User: Which surface of the UPF0235 protein E6G90_06075, from an Alphaproteobacteria bacterium, does this antibody Fv cover?

Target: MPDHPLTLTGDGLRVAVRLAPQAKFDRLLGTAVAADGGRALKVSVTAPARGGRANEALLQLLARAWHLPRRNLSIVAGAASRNKTVRVTGDPGQLIAKLSAEIASLPGL

Starting Fv: VH: QVQLVQSGAEVKKPGASVKVSCKVSGYSFTDLVMHWVRQAPGKGLEWMGGFFIRVSTGIYAQKFQGRVTMTEDTSTDTAYMELSSLRSEDTAVYYCATLNLNHFGLRWFGPWGQGTLVTVSS VL: QSVVTQPPSVSAAPGQKVTISCSGSSSTIGGRFVSWYQQLPGTAPKLLIYDNNKRPSGIPDRFSGSKSGTSATLGITGLQTGDEADYYCGTVDSSRKEAVFGGGTKLTVL

Backbone model:
């Protein structure tokens, strides 16, 4: 099982995310063990879990935190679940180097 | 299960370059992140950088930016670290160390190579 | 000087317990995972502990790890003469986004 939330793809990478909506802060919380024994990036957003608002808040937060264009991020699985897969498009080498460093600097939960 | 076998010891003059190899067996080479760590005689461990083999992309420690290049050859499952403009302070044992794509490359290091002594003397 | 510090040496008799500390800051140990490595004389380092307190397969449970605040600790119980080695902690310096190691601790077993 993956020990980190990132998976390389031909057009970039995918990020396993566990989203907590209606939280006190918009924040990248760290990595945690997912139900399948892999890791997920835990993220909180203040937005509610209805009408896709939490999902959009998640993508905006990731785009800002990682300095990526919002259009390069999308949810490709788990749109109605707290456990989501986010697709990040771009050069896979630049993305894995950048995002692995960003995520490694977050707390381990 | 994963085995890392490094090239032999080298003696170099100041100003030269050295290229150390690290051959991998027992695992899928392209699924690895190869790190390079050095240890000067009587000193501690120093991380030099890491290389994501699948995408041929390196992250280098700031101290070595401009002097270090990490590469690979997937036909021989071999990673390389080249250090240029050698100084006597670069005398050290150079280790390759790996973790698979399931573990981020800045957190911990699993299997290690046996080390390659590089001596830089005038 | 290393941004992560360890005592330069510790000693204890066979059968006893020893702890080795690893001190950092909020940008290193305080919010990051810690790993521990054993380096026997003349050999490559070997991973003992990862993710603060987890042992890889093959590492006996007399080796343990913990983290509190900006410090981490390696504990070794039932000391054996074969445990005489240098021990290093490793972590991430989040400000530099680089792997960093402590300065190392030489364990002497009487």
């Amino acid at each position: 099982m993956p020990d980190h939330p990132l998976t390389l793809t031909g057009d970039g990478l995918r990020v396993a995310v566990r989203l907590a909506p209606q939280a006190k802060f918009d924040r990248l919380l760290g990595t945690a063990v997912a139900a399948d024994g892999g890791r997920a990036l835990k993220v909180s957003v203040t937005a509610p879990a209805r009408g896709g608002r939490a999902n959009e808040a998640l993508l905006q937060l990731l785009a800002r935190a990682w300095h990526l264009p919002r259009r390069n991020l999308s949810i490709v699985a788990g749109a109605a679940s707290r456990n989501k897969t986010v697709r990040v498009t771009g050069d896979p080498g630049q993305l894995i180097a950048k995002l692995s460093a960003e995520i490694a600097s977050l707390p381990g939960l | 299960q994963v085995q890392l076998v490094q090239s032999g010891a080298e003696v170099k003059k100041p100003g030269a370059s050295v290229k150390v190899s690290c051959k991998v067996s027992g695992y899928s080479f392209t699924d690895l992140v190869m790190h390079w760590v050095r240890q000067a005689p009587g000193k501690g461990l120093e991380w030099m950088g890491g290389f994501f083999i699948r995408v041929s992309t390196g992250i280098y420690a700031q101290k070595f930016q401009g002097r270090v290049t990490m590469t690979e050859d997937t036909s021989t499952d071999t990673a390389y670290m080249e250090l240029s403009s050698l100084r006597s302070e670069d005398t050290a044992v150079y280790y390759c160390a790996t973790l698979n794509l399931n573990h981020f490359g800045l957190r911990w290091f699993g299997p290690w190579g046996q080390g390659t002594l590089v001596t830089v003397s005038s | 000087q290393s941004v992560v510090t360890q005592p330069p040496s510790v000693s204890a008799a066979p059968g006893q317990k020893v702890t080795i500390s690893c001190s950092g800051s909020s940008s290193t140990i305080g919010g990051r995972f810690v790993s521990w490595y054993q380096q026997l004389p003349g050999t490559a380092p070997k991973l003992l502990i990862y993710d603060n307190n987890k042992r890889p397969s093959g590492i006996p449970d007399r080796f343990s790890g913990s983290k509190s605040g900006t410090s981490a600790t390696l504990g070794i119980t039932g000391l054996q003469t074969g445990d005489e080695a240098d021990y290093y902690c490793g972590t991430v310096d989040s400000s530099r986004k680089e792997a960093v190691f402590g300065g190392g601790t030489k364990l002497t077993v009487l």

Expert: It lies along the C-terminal helix, around G93 to S105, and the tail ending near G108, and reaches N-terminal D3, H4 and L8. Numbering is sequential along each chain. Structures and binding effects here are a model's presumably reasonable estimates, not measurements.

User: What does heavy R54E/F104L/G105L do?

Expert: Predicted binding is stronger, so this candidate becomes the parent. In CDR-H3, L105 packs against target S100, where glycine had no steady contact. L104 keeps target H4, gives up S100 and gains a backbone hydrogen bond to D3. E54 in CDR-H2 still touches target L8. Filling space beside the helix may help, but no change is isolated.

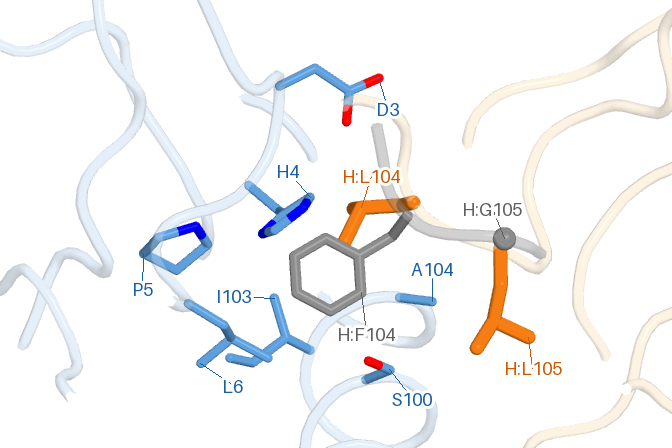
Heavy F104L/G105L near target D3, H4 and S100, with old side chains gray, new ones orange and target residues blue. These views use one predicted model apiece and draw its polar contacts as dashes; the text follows the consensus of the predictions, so the two can differ.

User: And heavy F52Y/V55L/W108K?

Expert: It is far inferior by the score, with no reliable placement on the target. In the parent, heavy F52 rests on target I96 and A97, V55 on L8 and G93, and W108 grazes D3. Larger side chains may crowd that nonpolar patch.

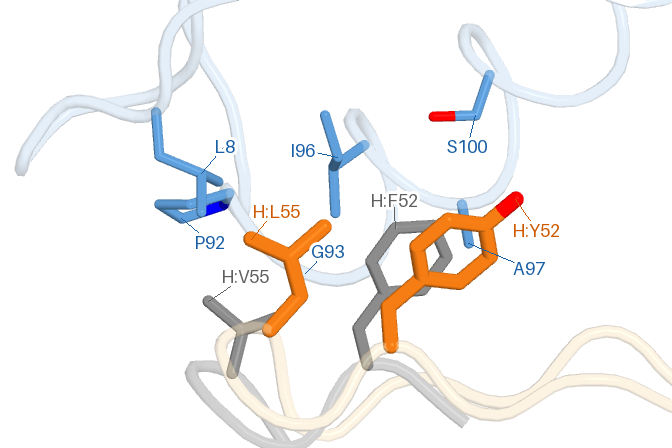
Heavy F52Y/V55L overlaid on the parent's pose, near target L8, G93, I96 and A97.

User: What about heavy I59R with light R32P/V92P?

Expert: Predicted binding is much weaker, and the pose is uncertain. The parent's heavy I59 contacts target A97, while light V92 touches S105 and light R32 hydrogen-bonds to its backbone. Proline cannot donate that bond and may distort either light loop.

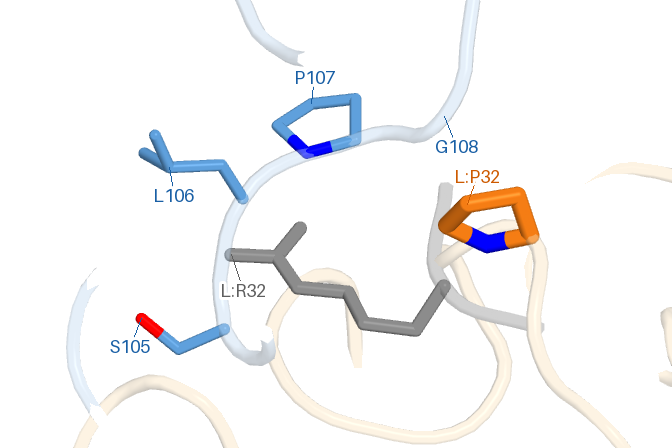
Light R32P overlaid on the parent's pose, near target S105 to G108.

User: Suppose heavy I59R/N102L comes with light G31Y?

Expert: The set is predicted to be strongly deleterious, without a dependable pose. The parent's heavy N102 touches target P2 and pairs backbones with D3, and light G31 brushes the tail. I59R again puts charge beside nonpolar target A97, but is never tested alone.

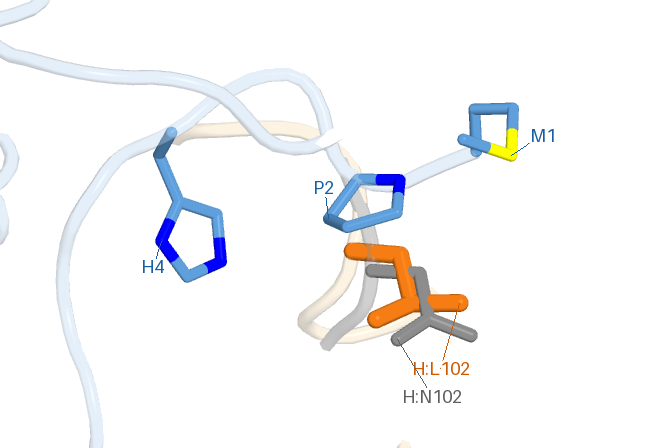
Heavy N102L near target M1, P2 and H4.

User: How does light F33Y fare?

Expert: It is predicted to be neutral, so the parent stays. Either ring in CDR-L1 lies against target G108, and the hydroxyl adds no evident contact.

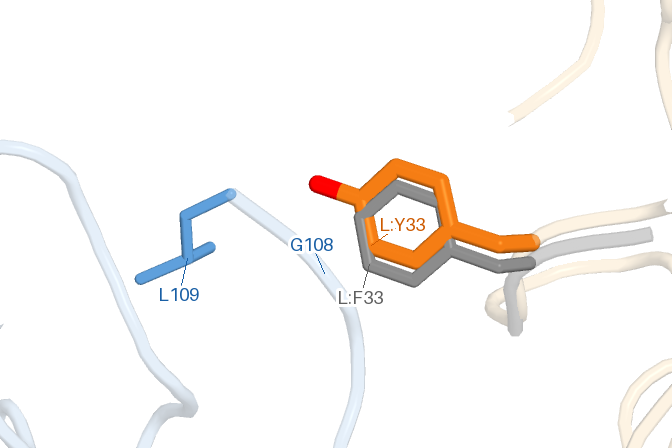
Light F33Y beside target G108 and L109.

User: And light K97I?

Expert: Predicted binding is far weaker, and no convincing pose emerges. This CDR-L3 lysine lies against target E102 and forms a salt bridge with it. Isoleucine cannot, so that pairing probably matters.

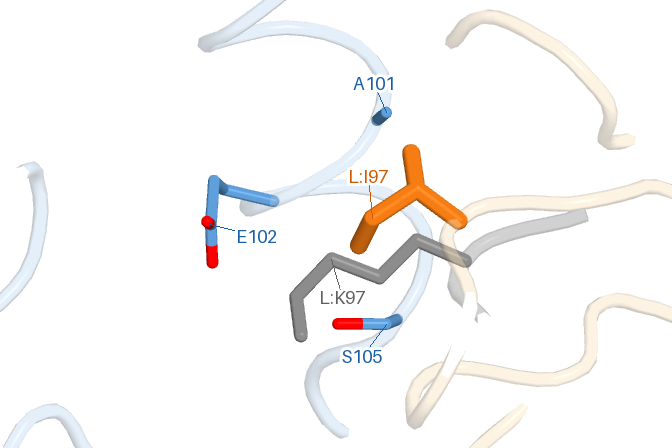
Light K97I overlaid on the parent's pose, near target A101, E102 and S105.

User: What happens with light F33W?

Expert: This candidate is superior by the score and becomes the parent. Tryptophan keeps the contact with target G108, although heavy I59 loses A97. A broader ring may better cover the backbone that glycine leaves exposed.

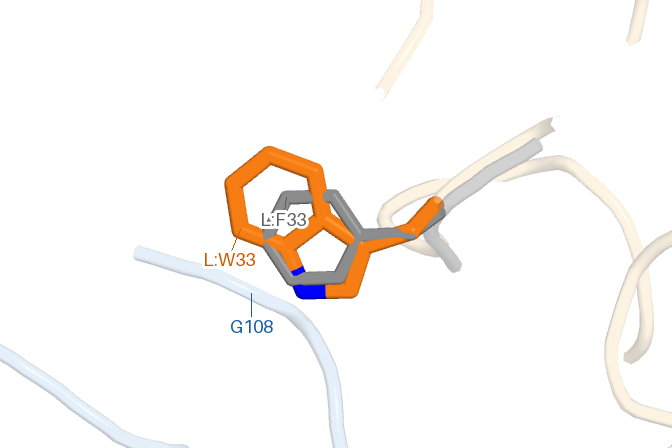
Light F33W beside target G108.

User: How about heavy S28N/L105Y?

Expert: The pair is predicted to be beneficial and is carried forward. Y105 keeps target S100 and A101 and adds A104, plausibly because a flat ring suits these small helix residues. Heavy I59 regains A97, while contacts with target P2, I103 and S105 drop elsewhere. Position 28 in CDR-H1 has no steady contact either way, though it could contribute indirectly.

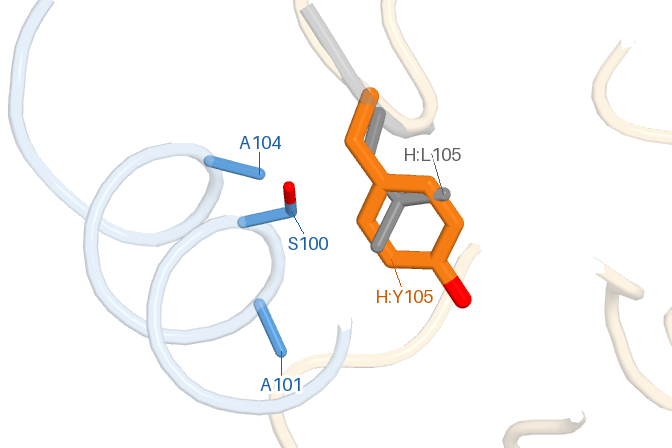
Heavy L105Y near target S100, A101 and A104.

User: And heavy F52Y/T57E/R107I?

Expert: By the score it is much inferior, and its placement is unresolved. It removes heavy R107's salt bridge with target D3, introduces charge where T57 meets G93, and alters the ring on I96, A97 and S100. Any of these could be responsible.

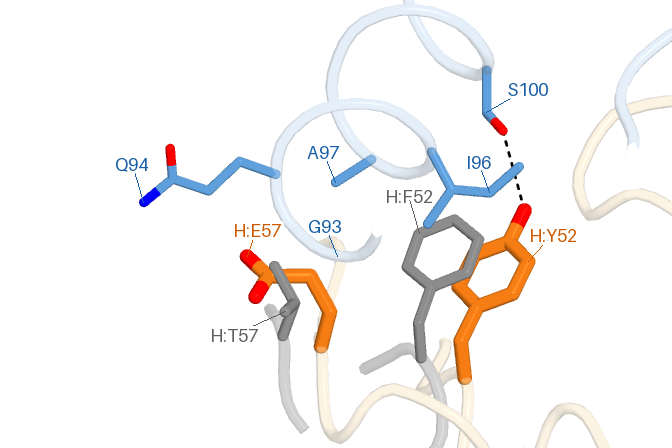
Heavy F52Y/T57E near target G93, I96, A97 and S100.

User: What does light G31N/R32E do?

Expert: Predicted binding is much weaker. Light G31's backbone hydrogen bond with target G108 disappears, and N31 only skims S105 and L106. E32 touches G108 but loses arginine's P107 contact and bond to the S105 backbone. Those losses apparently outweigh new heavy-chain contacts with target P2 and I103.

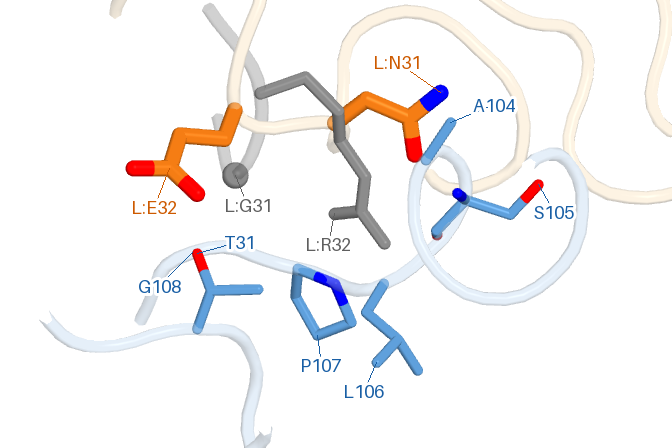
Light G31N/R32E near target S105 to G108.

User: What about heavy E54W/L101R/L104P?

Expert: Predicted binding is stronger, making this the parent. W54 only grazes target L8 and I96, R101 keeps the backbone bond to H4, and P104 rests on D3, replacing leucine's bond to D3 and contact with H4. Heavy L106 gains target A104, while F52 loses I96 and H103 loses D3. These contacts do not clearly explain the gain, though proline may stiffen CDR-H3 usefully.

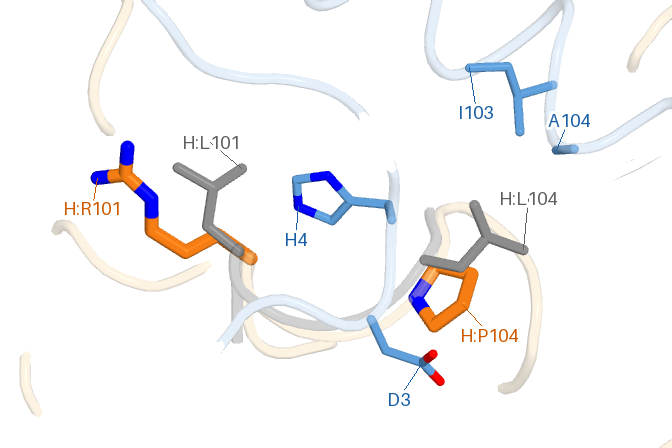
Heavy L101R/L104P near target D3, H4, I103 and A104.

User: And heavy R101K?

Expert: The score finds it about equal, and arginine stays. Both bond to target H4 through their backbone, which probably makes the swap unimportant.

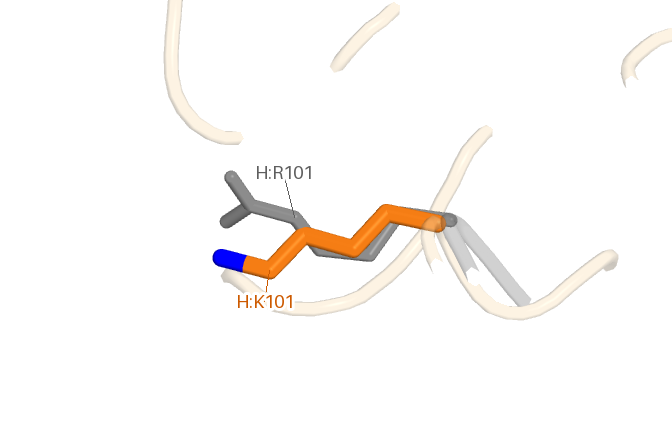
Heavy R101K, with no target residue close enough to draw.

User: How does heavy L106F fare?

Expert: It is predicted to be highly deleterious. Phenylalanine keeps target A104 and adds A101, while neighboring heavy Y105 loses A101 and gains a hydrogen bond to H4. The bulkier ring seems to displace the tyrosine.

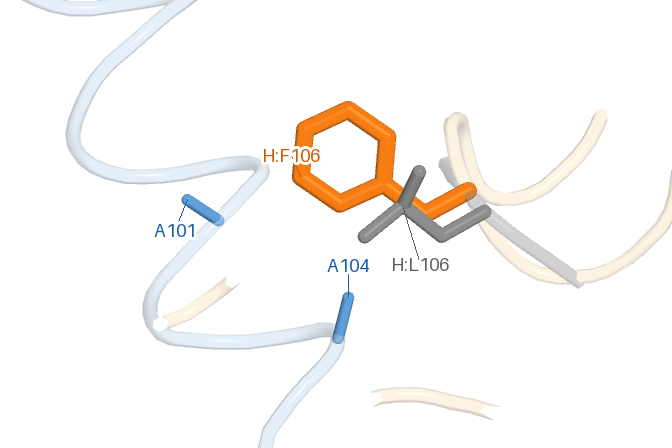
Heavy L106F near target A101 and A104.

User: What about heavy F52M with light R32L/K97R?

Expert: Predicted binding is far weaker, with no trustworthy pose. Heavy 52 loses the ring that meets target A97 and S100, and light 32 cannot make its side-chain bond to S105. Light R97 retains positive charge for target E102, but its own effect cannot be separated.

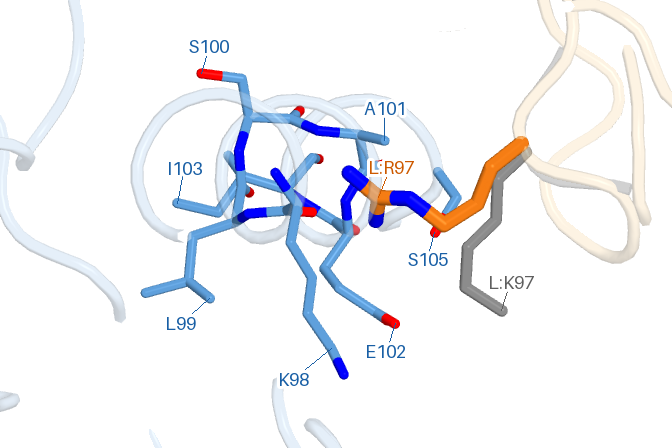
Light K97R overlaid on the parent's pose, near target A101, E102 and S105.

User: And heavy F52Y/P104Q with light R32L?

Expert: This candidate is greatly inferior by the score. Heavy Y52 trades target A97 for I96 and hydrogen-bonds to S100, and Q104 replaces packing on D3 with a backbone bond. Light L32 keeps P107 but loses the S105 bond. New hydrogen bonds evidently do not guarantee a better prediction.

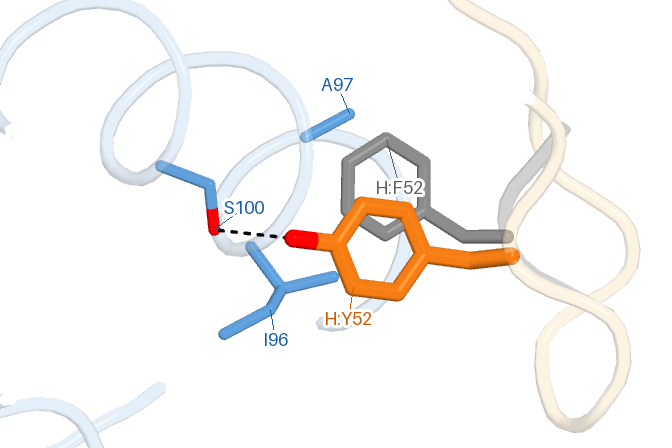
Heavy F52Y near target I96, A97 and S100.

User: What does light S94T/K97H do?

Expert: The pair is predicted to be strongly deleterious, leaving the pose in doubt. Histidine is shorter than lysine and mostly uncharged, so it probably cannot sustain the salt bridge with target E102. Threonine also adds bulk where light S94 meets target S105.

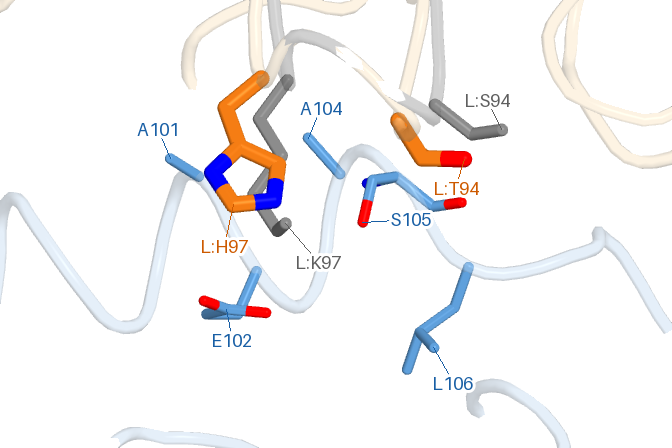
Light S94T/K97H overlaid on the parent's pose, near target E102 and S105.

User: And light G31L/V92L?

Expert: Predicted binding is weaker. L31 keeps the backbone bond with target G108 and adds P107, while L92 packs on A104 and S105, which valine only brushed. Light R32 and heavy Y105 also gain contacts, but heavy L106 loses target A104. Crowding is possible, though the contacts leave the cause unclear.

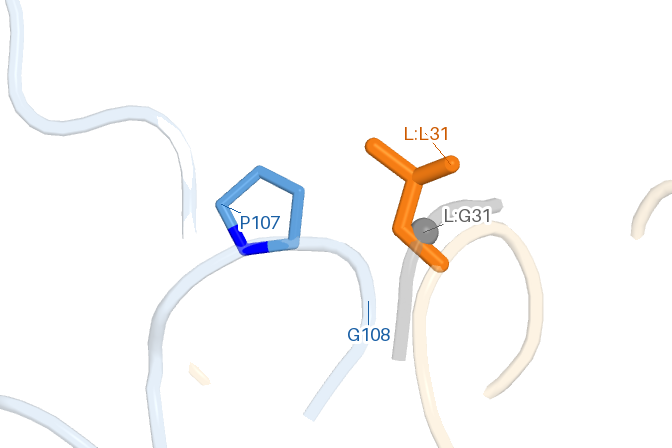
Light G31L near target P107 and G108.

User: Which design comes out best, and what does this target want?

Expert: The best carries heavy S28N/R54W/L101R/F104P/G105Y and light F33W. It is far superior to the start by the score, with a confidently modelled interface.

Final Fv: VH: QVQLVQSGAEVKKPGASVKVSCKVSGYNFTDLVMHWVRQAPGKGLEWMGGFFIWVSTGIYAQKFQGRVTMTEDTSTDTAYMELSSLRSEDTAVYYCATLNRNHPYLRWFGPWGQGTLVTVSS VL: QSVVTQPPSVSAAPGQKVTISCSGSSSTIGGRWVSWYQQLPGTAPKLLIYDNNKRPSGIPDRFSGSKSGTSATLGITGLQTGDEADYYCGTVDSSRKEAVFGGGTKLTVL

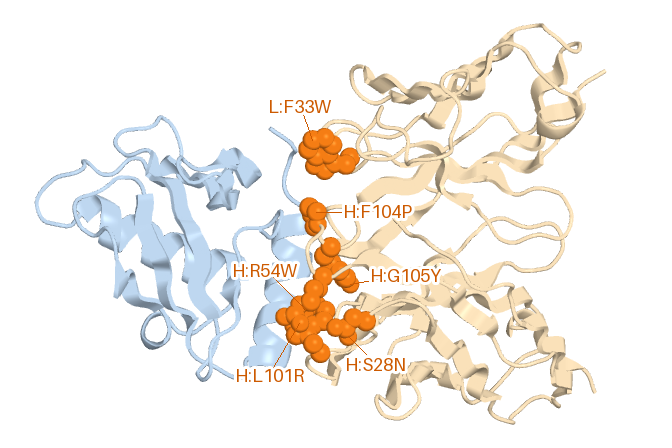
The final complex, with the target pale blue, the binder pale orange and side chains differing from the start as orange spheres.

The predictions favor largely uncharged packing along the target helix: heavy F52, V55, T57 and I59 over G93 to S100, a ring at heavy 105 over S100 and A101, and leucine at heavy 106 on A104. At the target's N-terminus, heavy 101 and 102 supply backbone bonds to H4 and D3, with arginine or lysine equally suitable at 101, and heavy P104 rests on D3.

On the light chain, they favor K97 paired with target E102, R32 bonded to the S105 backbone, and G31 and a broad W33 against G108.

Single changes argue most clearly against isoleucine at light 97 and phenylalanine at heavy 106. Replacing heavy F52 or light G31 or R32, or adding charge at heavy 57 or 59, also looks unfavorable, though only in combinations.